The target was the thiamine biosynthesis protein ThiS from Burkholderiales.

Target sequence: MRVIVNQIAKEVSDGSTIDDVLLLIDAKPPFAVAINYEFVPKTRHAEEVLREGDEMEVISPVTGG

Starting antibody Fv, numbered sequentially along each chain: VH: QVQLVQSGAEVKKPGSSVKVSCKASGGTIRNLIISWVRQAPGQGLEWMGWILLKLEMENYAQKFQGRVIITADESSNTAYMELNSLKSEDTAVYYCAKHNYELSSRGIKLDISGMAIWGQGTMVTVSS VL: DIVLTQTPLSLPVSLGDQASISCRSSQSVVDSNGDDLFHWYLQKPGQSPKLLIYKASNRYSGVPDRFSGSGSGTDFTLKISRVEAEDLGVYFCSQLDSYGSITFGAGTKLELK

Backbone model:
Amino acid sequence: MRVIVNQIAKEVSDGSTIDDVLLLIDAKPPFAVAINYEFVPKTRHAEEVLREGDEMEVISPVTGG
Amino acid sequence: QVQLVQSGAEVKKPGSSVKVSCKASGGTIRNLIISWVRQAPGQGLEWMGWILLKLEMENYAQKFQGRVIITADESSNTAYMELNSLKSEDTAVYYCAKHNYELSSRGIKLDISGMAIWGQGTMVTVSS
Amino acid sequence: DIVLTQTPLSLPVSLGDQASISCRSSQSVVDSNGDDLFHWYLQKPGQSPKLLIYKASNRYSGVPDRFSGSGSGTDFTLKISRVEAEDLGVYFCSQLDSYGSITFGAGTKLELK
Repeated sequence: MRVIVNQIAKEVSDGSTIDDVLLLIDAKPPFAVAINYEFVPKTRHAEEVLREGDEMEVISPVTGG
Repeated sequence: QVQLVQSGAEVKKPGSSVKVSCKASGGTIRNLIISWVRQAPGQGLEWMGWILLKLEMENYAQKFQGRVIITADESSNTAYMELNSLKSEDTAVYYCAKHNYELSSRGIKLDISGMAIWGQGTMVTVSS
Repeated sequence: DIVLTQTPLSLPVSLGDQASISCRSSQSVVDSNGDDLFHWYLQKPGQSPKLLIYKASNRYSGVPDRFSGSGSGTDFTLKISRVEAEDLGVYFCSQLDSYGSITFGAGTKLELK
């Protein structure tokens, strides 16, 4: 299935969670996650299953120029 | 305007812990980025970490990782810094400070700027 | 792990002098708008530090226009066009790294000759 991570399309396995995608992109703490413009608490990252076309934003301090 | 008022001076023995409070007024602690910075007598500034409660984000200096815990409590509008396993080298003035920052609602970007508002400082003395 | 190197560590002046303080960073770090994540603070004797200049060149609210910040990338300068007694104290540069950690320079003490 296709999801949008920080405005870039990614192909992921059906049933992938937020944690699975964070691992795929090698996300480094500290970060926060929003799905379709709604903040998702860290306690839900392991269980939140993504769906086709979901927009995932990984919020980090300082992204570089 | 936001103001930060810290708890009073503390005298501690080596091996104990200290928890310094930083009460905010003129703003809601949930929406503030609060850093903790210390200064040993006659020395420079040393950043310890920051917290932003609304995004569940915190960051710690590597030197303090595992010894410092930074928290915030919405109900009391107060941030806390707890430093464990105190040593005489931890004798310092401890400051809390509020960063300015920008958070975009689309393309979600967190741009942290300088520490604009500082607490008055808390002297922590560690002596045997 | 950014290293900030301030020079000089001590700067003796007479009132009315121009003063210049340098800070060199081991890394260039910018925000999402391309602004340098580099700041200057002043700590007067017995006081908390105060923000003076943010994002390399912007004077914080209430800071007199005799203070100016310049530079970009890894080389930054703070200038005071005419030093006044209230300007005496220790100046610290600071930078945010790409992981949101903060480093301070060692400080420059501005003091009377």

Every structure and outcome described here was computed by a predictive model, and none was measured in a binding experiment.

The first candidate, VH G107W/K109S, was predicted to improve binding over the starting design. In CDR-H3, Gly107 had only grazed target Gln7 and Glu57, whereas tryptophan lay against target Ala34, Tyr37 and Glu57. VH Lys109 had held no steady contact, and serine lightly brushed target Ile59, Ser60 and Pro61. Covering a partly hydrophobic patch plausibly helped, although the substitutions were not tested separately. Both were kept, and this candidate became the incumbent, the best design so far.

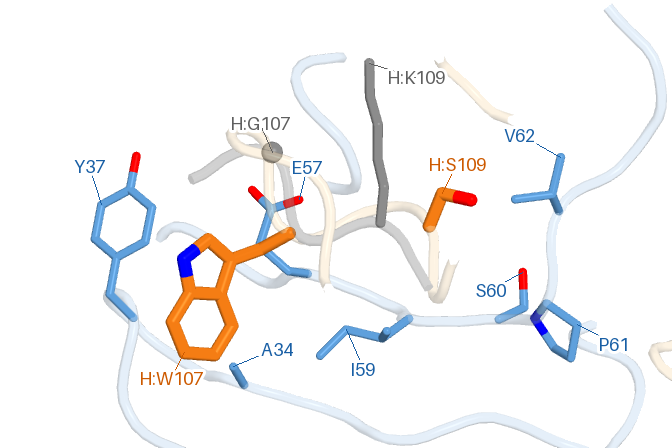
VH G107W/K109S near target Ala34, Tyr37, Glu57 and Ile59 to Pro61, with old side chains in gray, new ones in orange and target residues in blue. These views use one predicted model apiece and draw its polar contacts as dashes; the text counts only contacts that most of the models share.

Combining VH S109R with VL Y99L was predicted to impair binding relative to that incumbent. The arginine reached target Thr63, but VH Trp107 lost target Ala34 and Glu57, and VH Ile108 lost target Asn6. In CDR-L3, leucine remained as marginal to target Pro30 and Pro61 as tyrosine had been. The long arginine may have shifted CDR-H3. Neither substitution was retained.

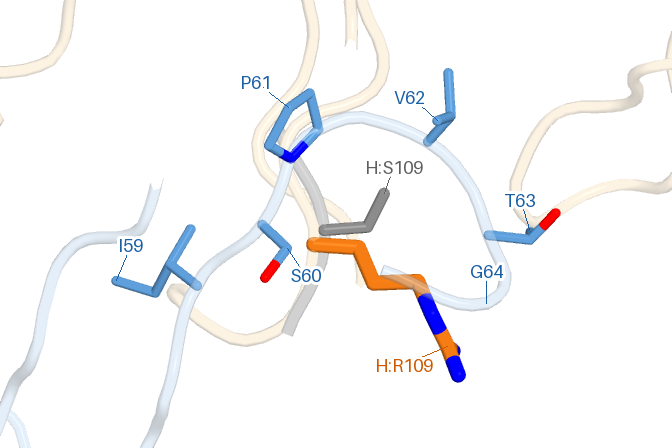
VH S109R beside target residues Ile59 to Gly64.

VH L103F/S109H was also predicted to be damaging. Phenylalanine made fuller contact with target Ile59 than leucine had, and histidine moved onto target Thr63. VH Leu55 and Ile108 also gained target Ala32 and Gln7, respectively. These added contacts did not explain the outcome, and the pair was discarded.

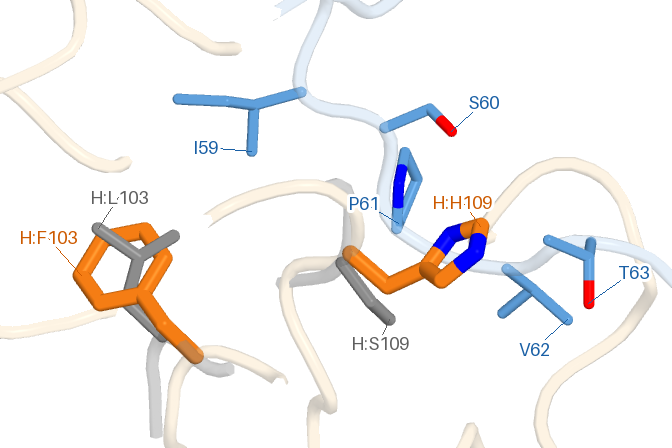
VH L103F/S109H with target residues Ile59 to Thr63.

VH N100D was predicted to be tolerated, with essentially no change. Neither asparagine nor aspartate at this CDR-H3 position touched the target consistently, which probably made the added charge unimportant. VH Ile108 picked up target Gln7, but the incumbent stayed.

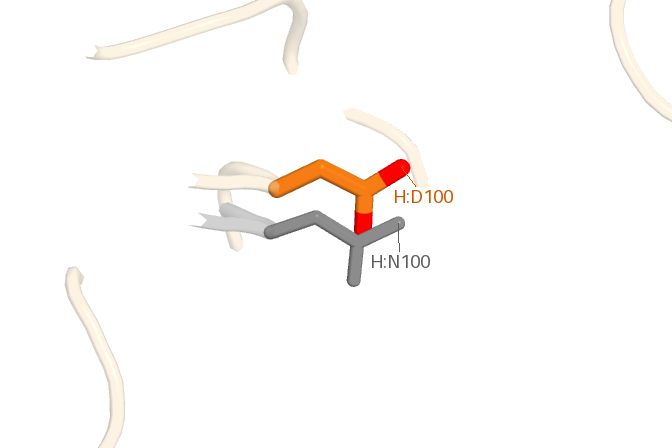
VH N100D, with no target residue close enough to be drawn.

Pairing VH W107L with VL S98Y was predicted to be advantageous. Leucine kept target Ala34 and exchanged Tyr37 and Glu57 for Glu38 and Phe39, while VH Arg106 took up contact with target Tyr37. In CDR-L3, tyrosine rested against target Val62 and Gly64, which serine had only skimmed. A main-chain hydrogen bond formed between VH Ile112 and target Pro61, and one between VH Leu110 and target Ser60 disappeared. Leucine appeared sufficient for the hydrophobic patch, though the gain could have come from either substitution. Both entered the incumbent.

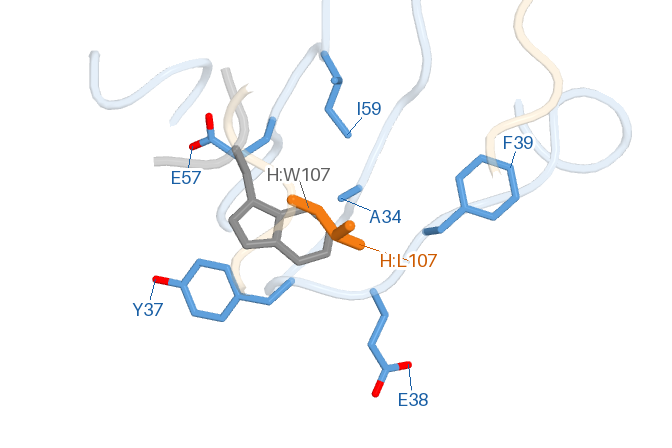
VH W107L among target Ala34, Tyr37, Glu38, Phe39 and Glu57.

The candidate carrying VH W50F/I108T and VL Y98N was predicted to improve binding further. In CDR-H2, phenylalanine kept target Pro61 but gave up tryptophan's contact with Pro30. Threonine stayed against target Glu57, arguably a more suitable neighbor for a hydroxyl than for isoleucine's hydrocarbon. Asparagine touched target Val62 and Gly64 more lightly than tyrosine had. The backbone of VH Glu56 gained a hydrogen bond to target Lys42, while VH Met57 and Ile112 lost interactions. This mixed picture identified no single cause, and all three substitutions were carried forward.

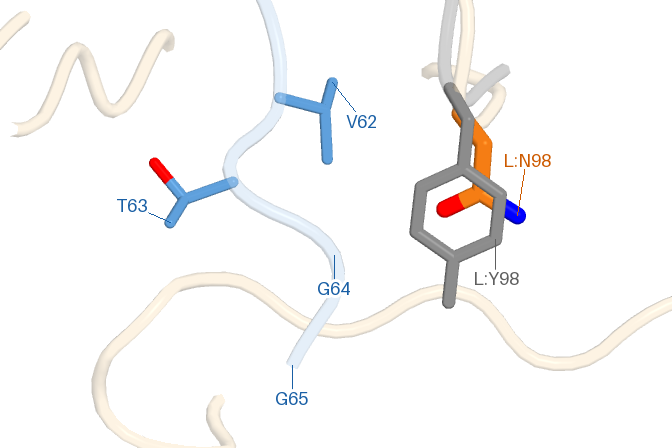
VL Y98N beside target residues Val62 to Gly65.

For VH I112L with VL Y99D, the prediction was severely impaired binding. Isoleucine had sat against target Pro61, which leucine scarcely reached. Aspartate lost tyrosine's faint contact with the same proline and only grazed target Pro30. A looser fit around target Pro61, or a charge beside a nonpolar surface, could have been responsible. The incumbent was unchanged.

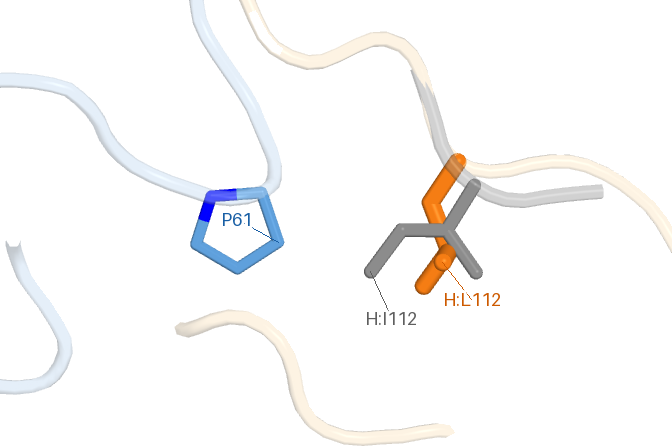
VH I112L next to target Pro61.

On its own, VL L96I was predicted to be advantageous. Both isomers contacted target Val62 from CDR-L3, and the differences appeared elsewhere. VH Met57 regained target Pro30, while VH Leu110 gained contact with target Ile59 and a main-chain hydrogen bond to Thr63. Branching closer to the backbone may have seated the target's C-terminal tail better against CDR-H3. This candidate became the incumbent.

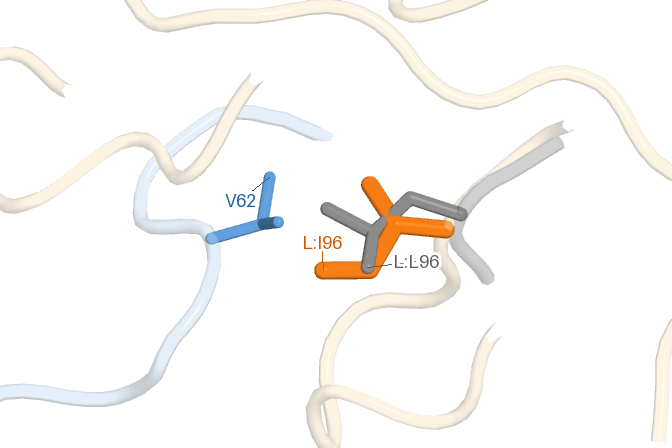
VL L96I next to target Val62.

VL N98S, which restored the starting residue, was predicted to be tolerated. In the incumbent, the asparagine hydrogen-bonded to the backbone of target Val62 and Gly64, whereas serine merely brushed target Ser60 to Val62. The lack of change suggested that those bonds contributed little overall. Asparagine stayed in place.

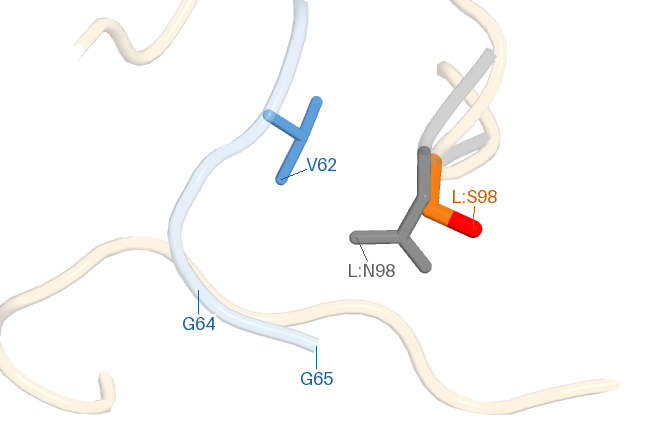
VL N98S near target Val62, Gly64 and Gly65.

Together, VH M57I and VL D31L were predicted to be damaging. Methionine had spanned target Pro30, Phe31, Ser60 and Pro61. The shorter isoleucine kept Pro30 and Phe31 and added Ala32, but no longer reached the other segment. In CDR-L1, leucine, like aspartate, only skimmed the target's tail. VH Leu110 lost target Ile59, and VH Asp111 lost its hydrogen bonds to the backbone of target Thr63 and Gly64. A weakened hold on the tail was a plausible cause, and the pair was dropped.

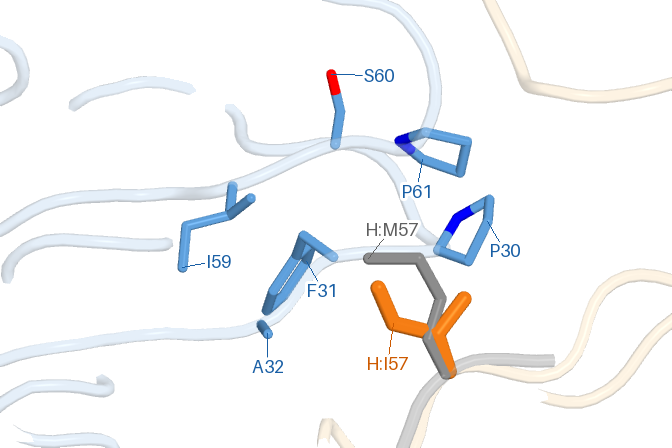
VH M57I with target Pro30 to Ala32 and Ile59 to Pro61.

VH L110W was predicted to impair binding severely. Leucine had nestled against target Ile59 and Pro61 while its backbone hydrogen-bonded to target Thr63. Tryptophan kept only glancing contacts with target Ser60, Pro61 and Thr63. VH Arg106 also lost target Tyr37, and VH Leu107 lost Ala34, although VH Thr108 gained a hydrogen bond to target Glu57. The indole was probably too large for the site and displaced the loop. Leucine was retained.

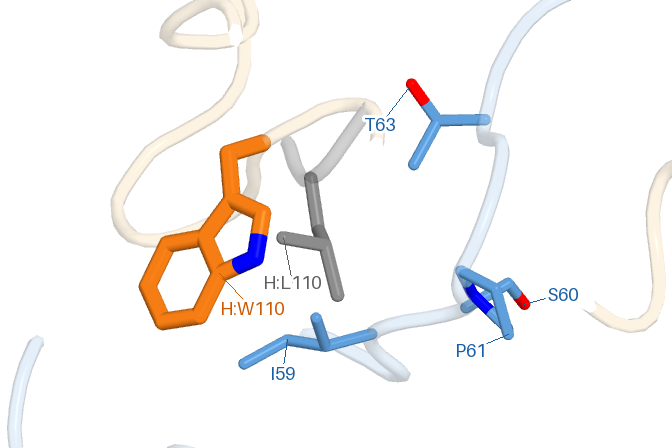
VH L110W among target Ile59, Ser60, Pro61 and Thr63.

VL N98P was predicted to leave binding about the same. Proline lacked asparagine's hydrogen bonds to target Val62 and Gly64 and made only light contact with target Ser60 to Val62, while VL Val30 lost its contact with target Gly65. As with serine, those bonds appeared dispensable. The incumbent stood.

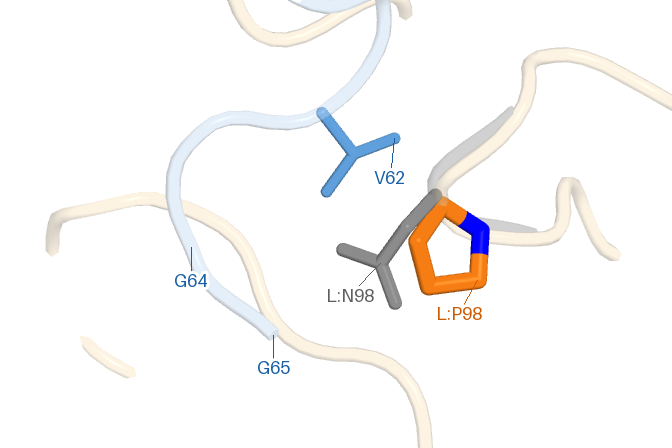
VL N98P near target Val62, Gly64 and Gly65.

VH S109T with VL Y99F was predicted to be damaging, although both substitutions were conservative. In the incumbent, serine touched target Thr63 and tyrosine lay against target Lys28. Threonine held no steady contact, and phenylalanine only grazed target Pro30 and Pro61. VH Met57 also lost target Ser60. Either the added methyl or the missing hydroxyl might have upset the fit, and neither was kept.

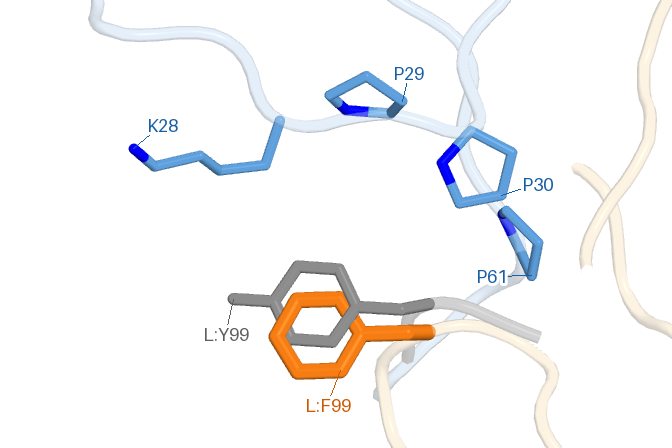
VL Y99F near target Lys28, Pro29, Pro30 and Pro61.

The combination of VH E58G with VL D31F/I96M was predicted to be tolerated. Glycine, like glutamate, was peripheral to target Pro30, and phenylalanine lost aspartate's slight contact with target Gly64. Methionine shifted from target Val62 to Pro61, while VL Val30 took up Val62 and VH Phe50 lost Pro61. These exchanges and others nearby may have balanced out, and the incumbent remained.

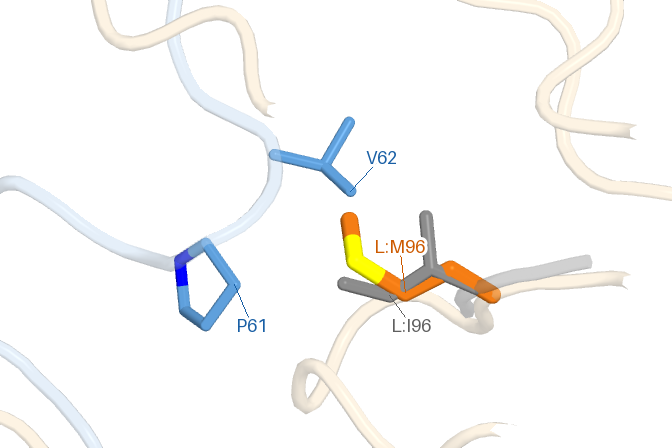
VL I96M beside target Pro61 and Val62.

In CDR-H2, VH L55Y/E56W was predicted to be highly damaging. Tyrosine preserved leucine's contacts with target Ala32 and Phe39. Glutamate had rested on target Phe39 and Pro41 and hydrogen-bonded to Lys42 through both side chain and backbone, whereas tryptophan touched target Val40 and Pro41 without those bonds. VH Arg106 also lost target Tyr37. Removing the polar anchor was a likely cause, although the tyrosine's bulk could have contributed. The pair was rejected.

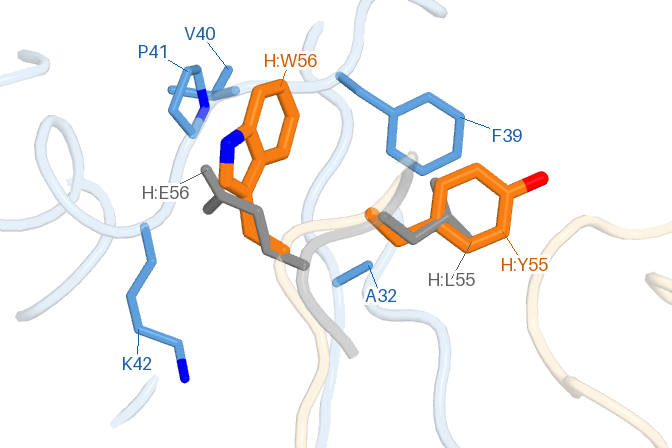
VH L55Y/E56W with target Ala32 and Phe39 to Lys42.

The best design overall was therefore the incumbent established by VL L96I. It carried VH W50F/G107L/I108T/K109S and VL L96I/S98N, had a confidently modelled interface, and was predicted to bind far better than the starting design.

Final sequence: VH: QVQLVQSGAEVKKPGSSVKVSCKASGGTIRNLIISWVRQAPGQGLEWMGFILLKLEMENYAQKFQGRVIITADESSNTAYMELNSLKSEDTAVYYCAKHNYELSSRLTSLDISGMAIWGQGTMVTVSS VL: DIVLTQTPLSLPVSLGDQASISCRSSQSVVDSNGDDLFHWYLQKPGQSPKLLIYKASNRYSGVPDRFSGSGSGTDFTLKISRVEAEDLGVYFCSQIDNYGSITFGAGTKLELK

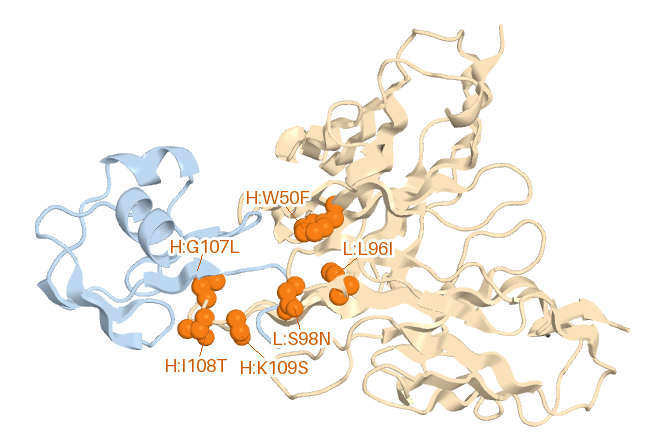
The whole final complex, with the target in pale blue, the binder in pale orange and side chains that differ from the start as orange spheres.

Overall, the predictions favored a close aliphatic fit around target Ile59, Pro61 and Val62, supplied by VH Leu110, VH Ile112 and VL Ile96, with VH Phe50 and VL Leu37 alongside. The backbone of the target's tail was held by hydrogen bonds from VH residues 110 to 112, and flexible VH Met57 bridged target Pro30 and Pro61. On the adjoining surface, the favored design placed leucines at VH 55 and 107 against target Ala32, Ala34 and Phe39, VH Arg106 on target Tyr37, and VH Thr108 beside target Glu57. VH Glu56 provided a polar anchor to target Lys42, while VL 98 and VH 100 tolerated change.

The clearest feature to avoid was a bulky aromatic at VH 110. The predictions also disfavored aromatics at VH 55 and 56, residues larger than serine at VH 109, and replacement of VH Met57, VH Ile112 or VL Tyr99, although each of these was tested only alongside another substitution.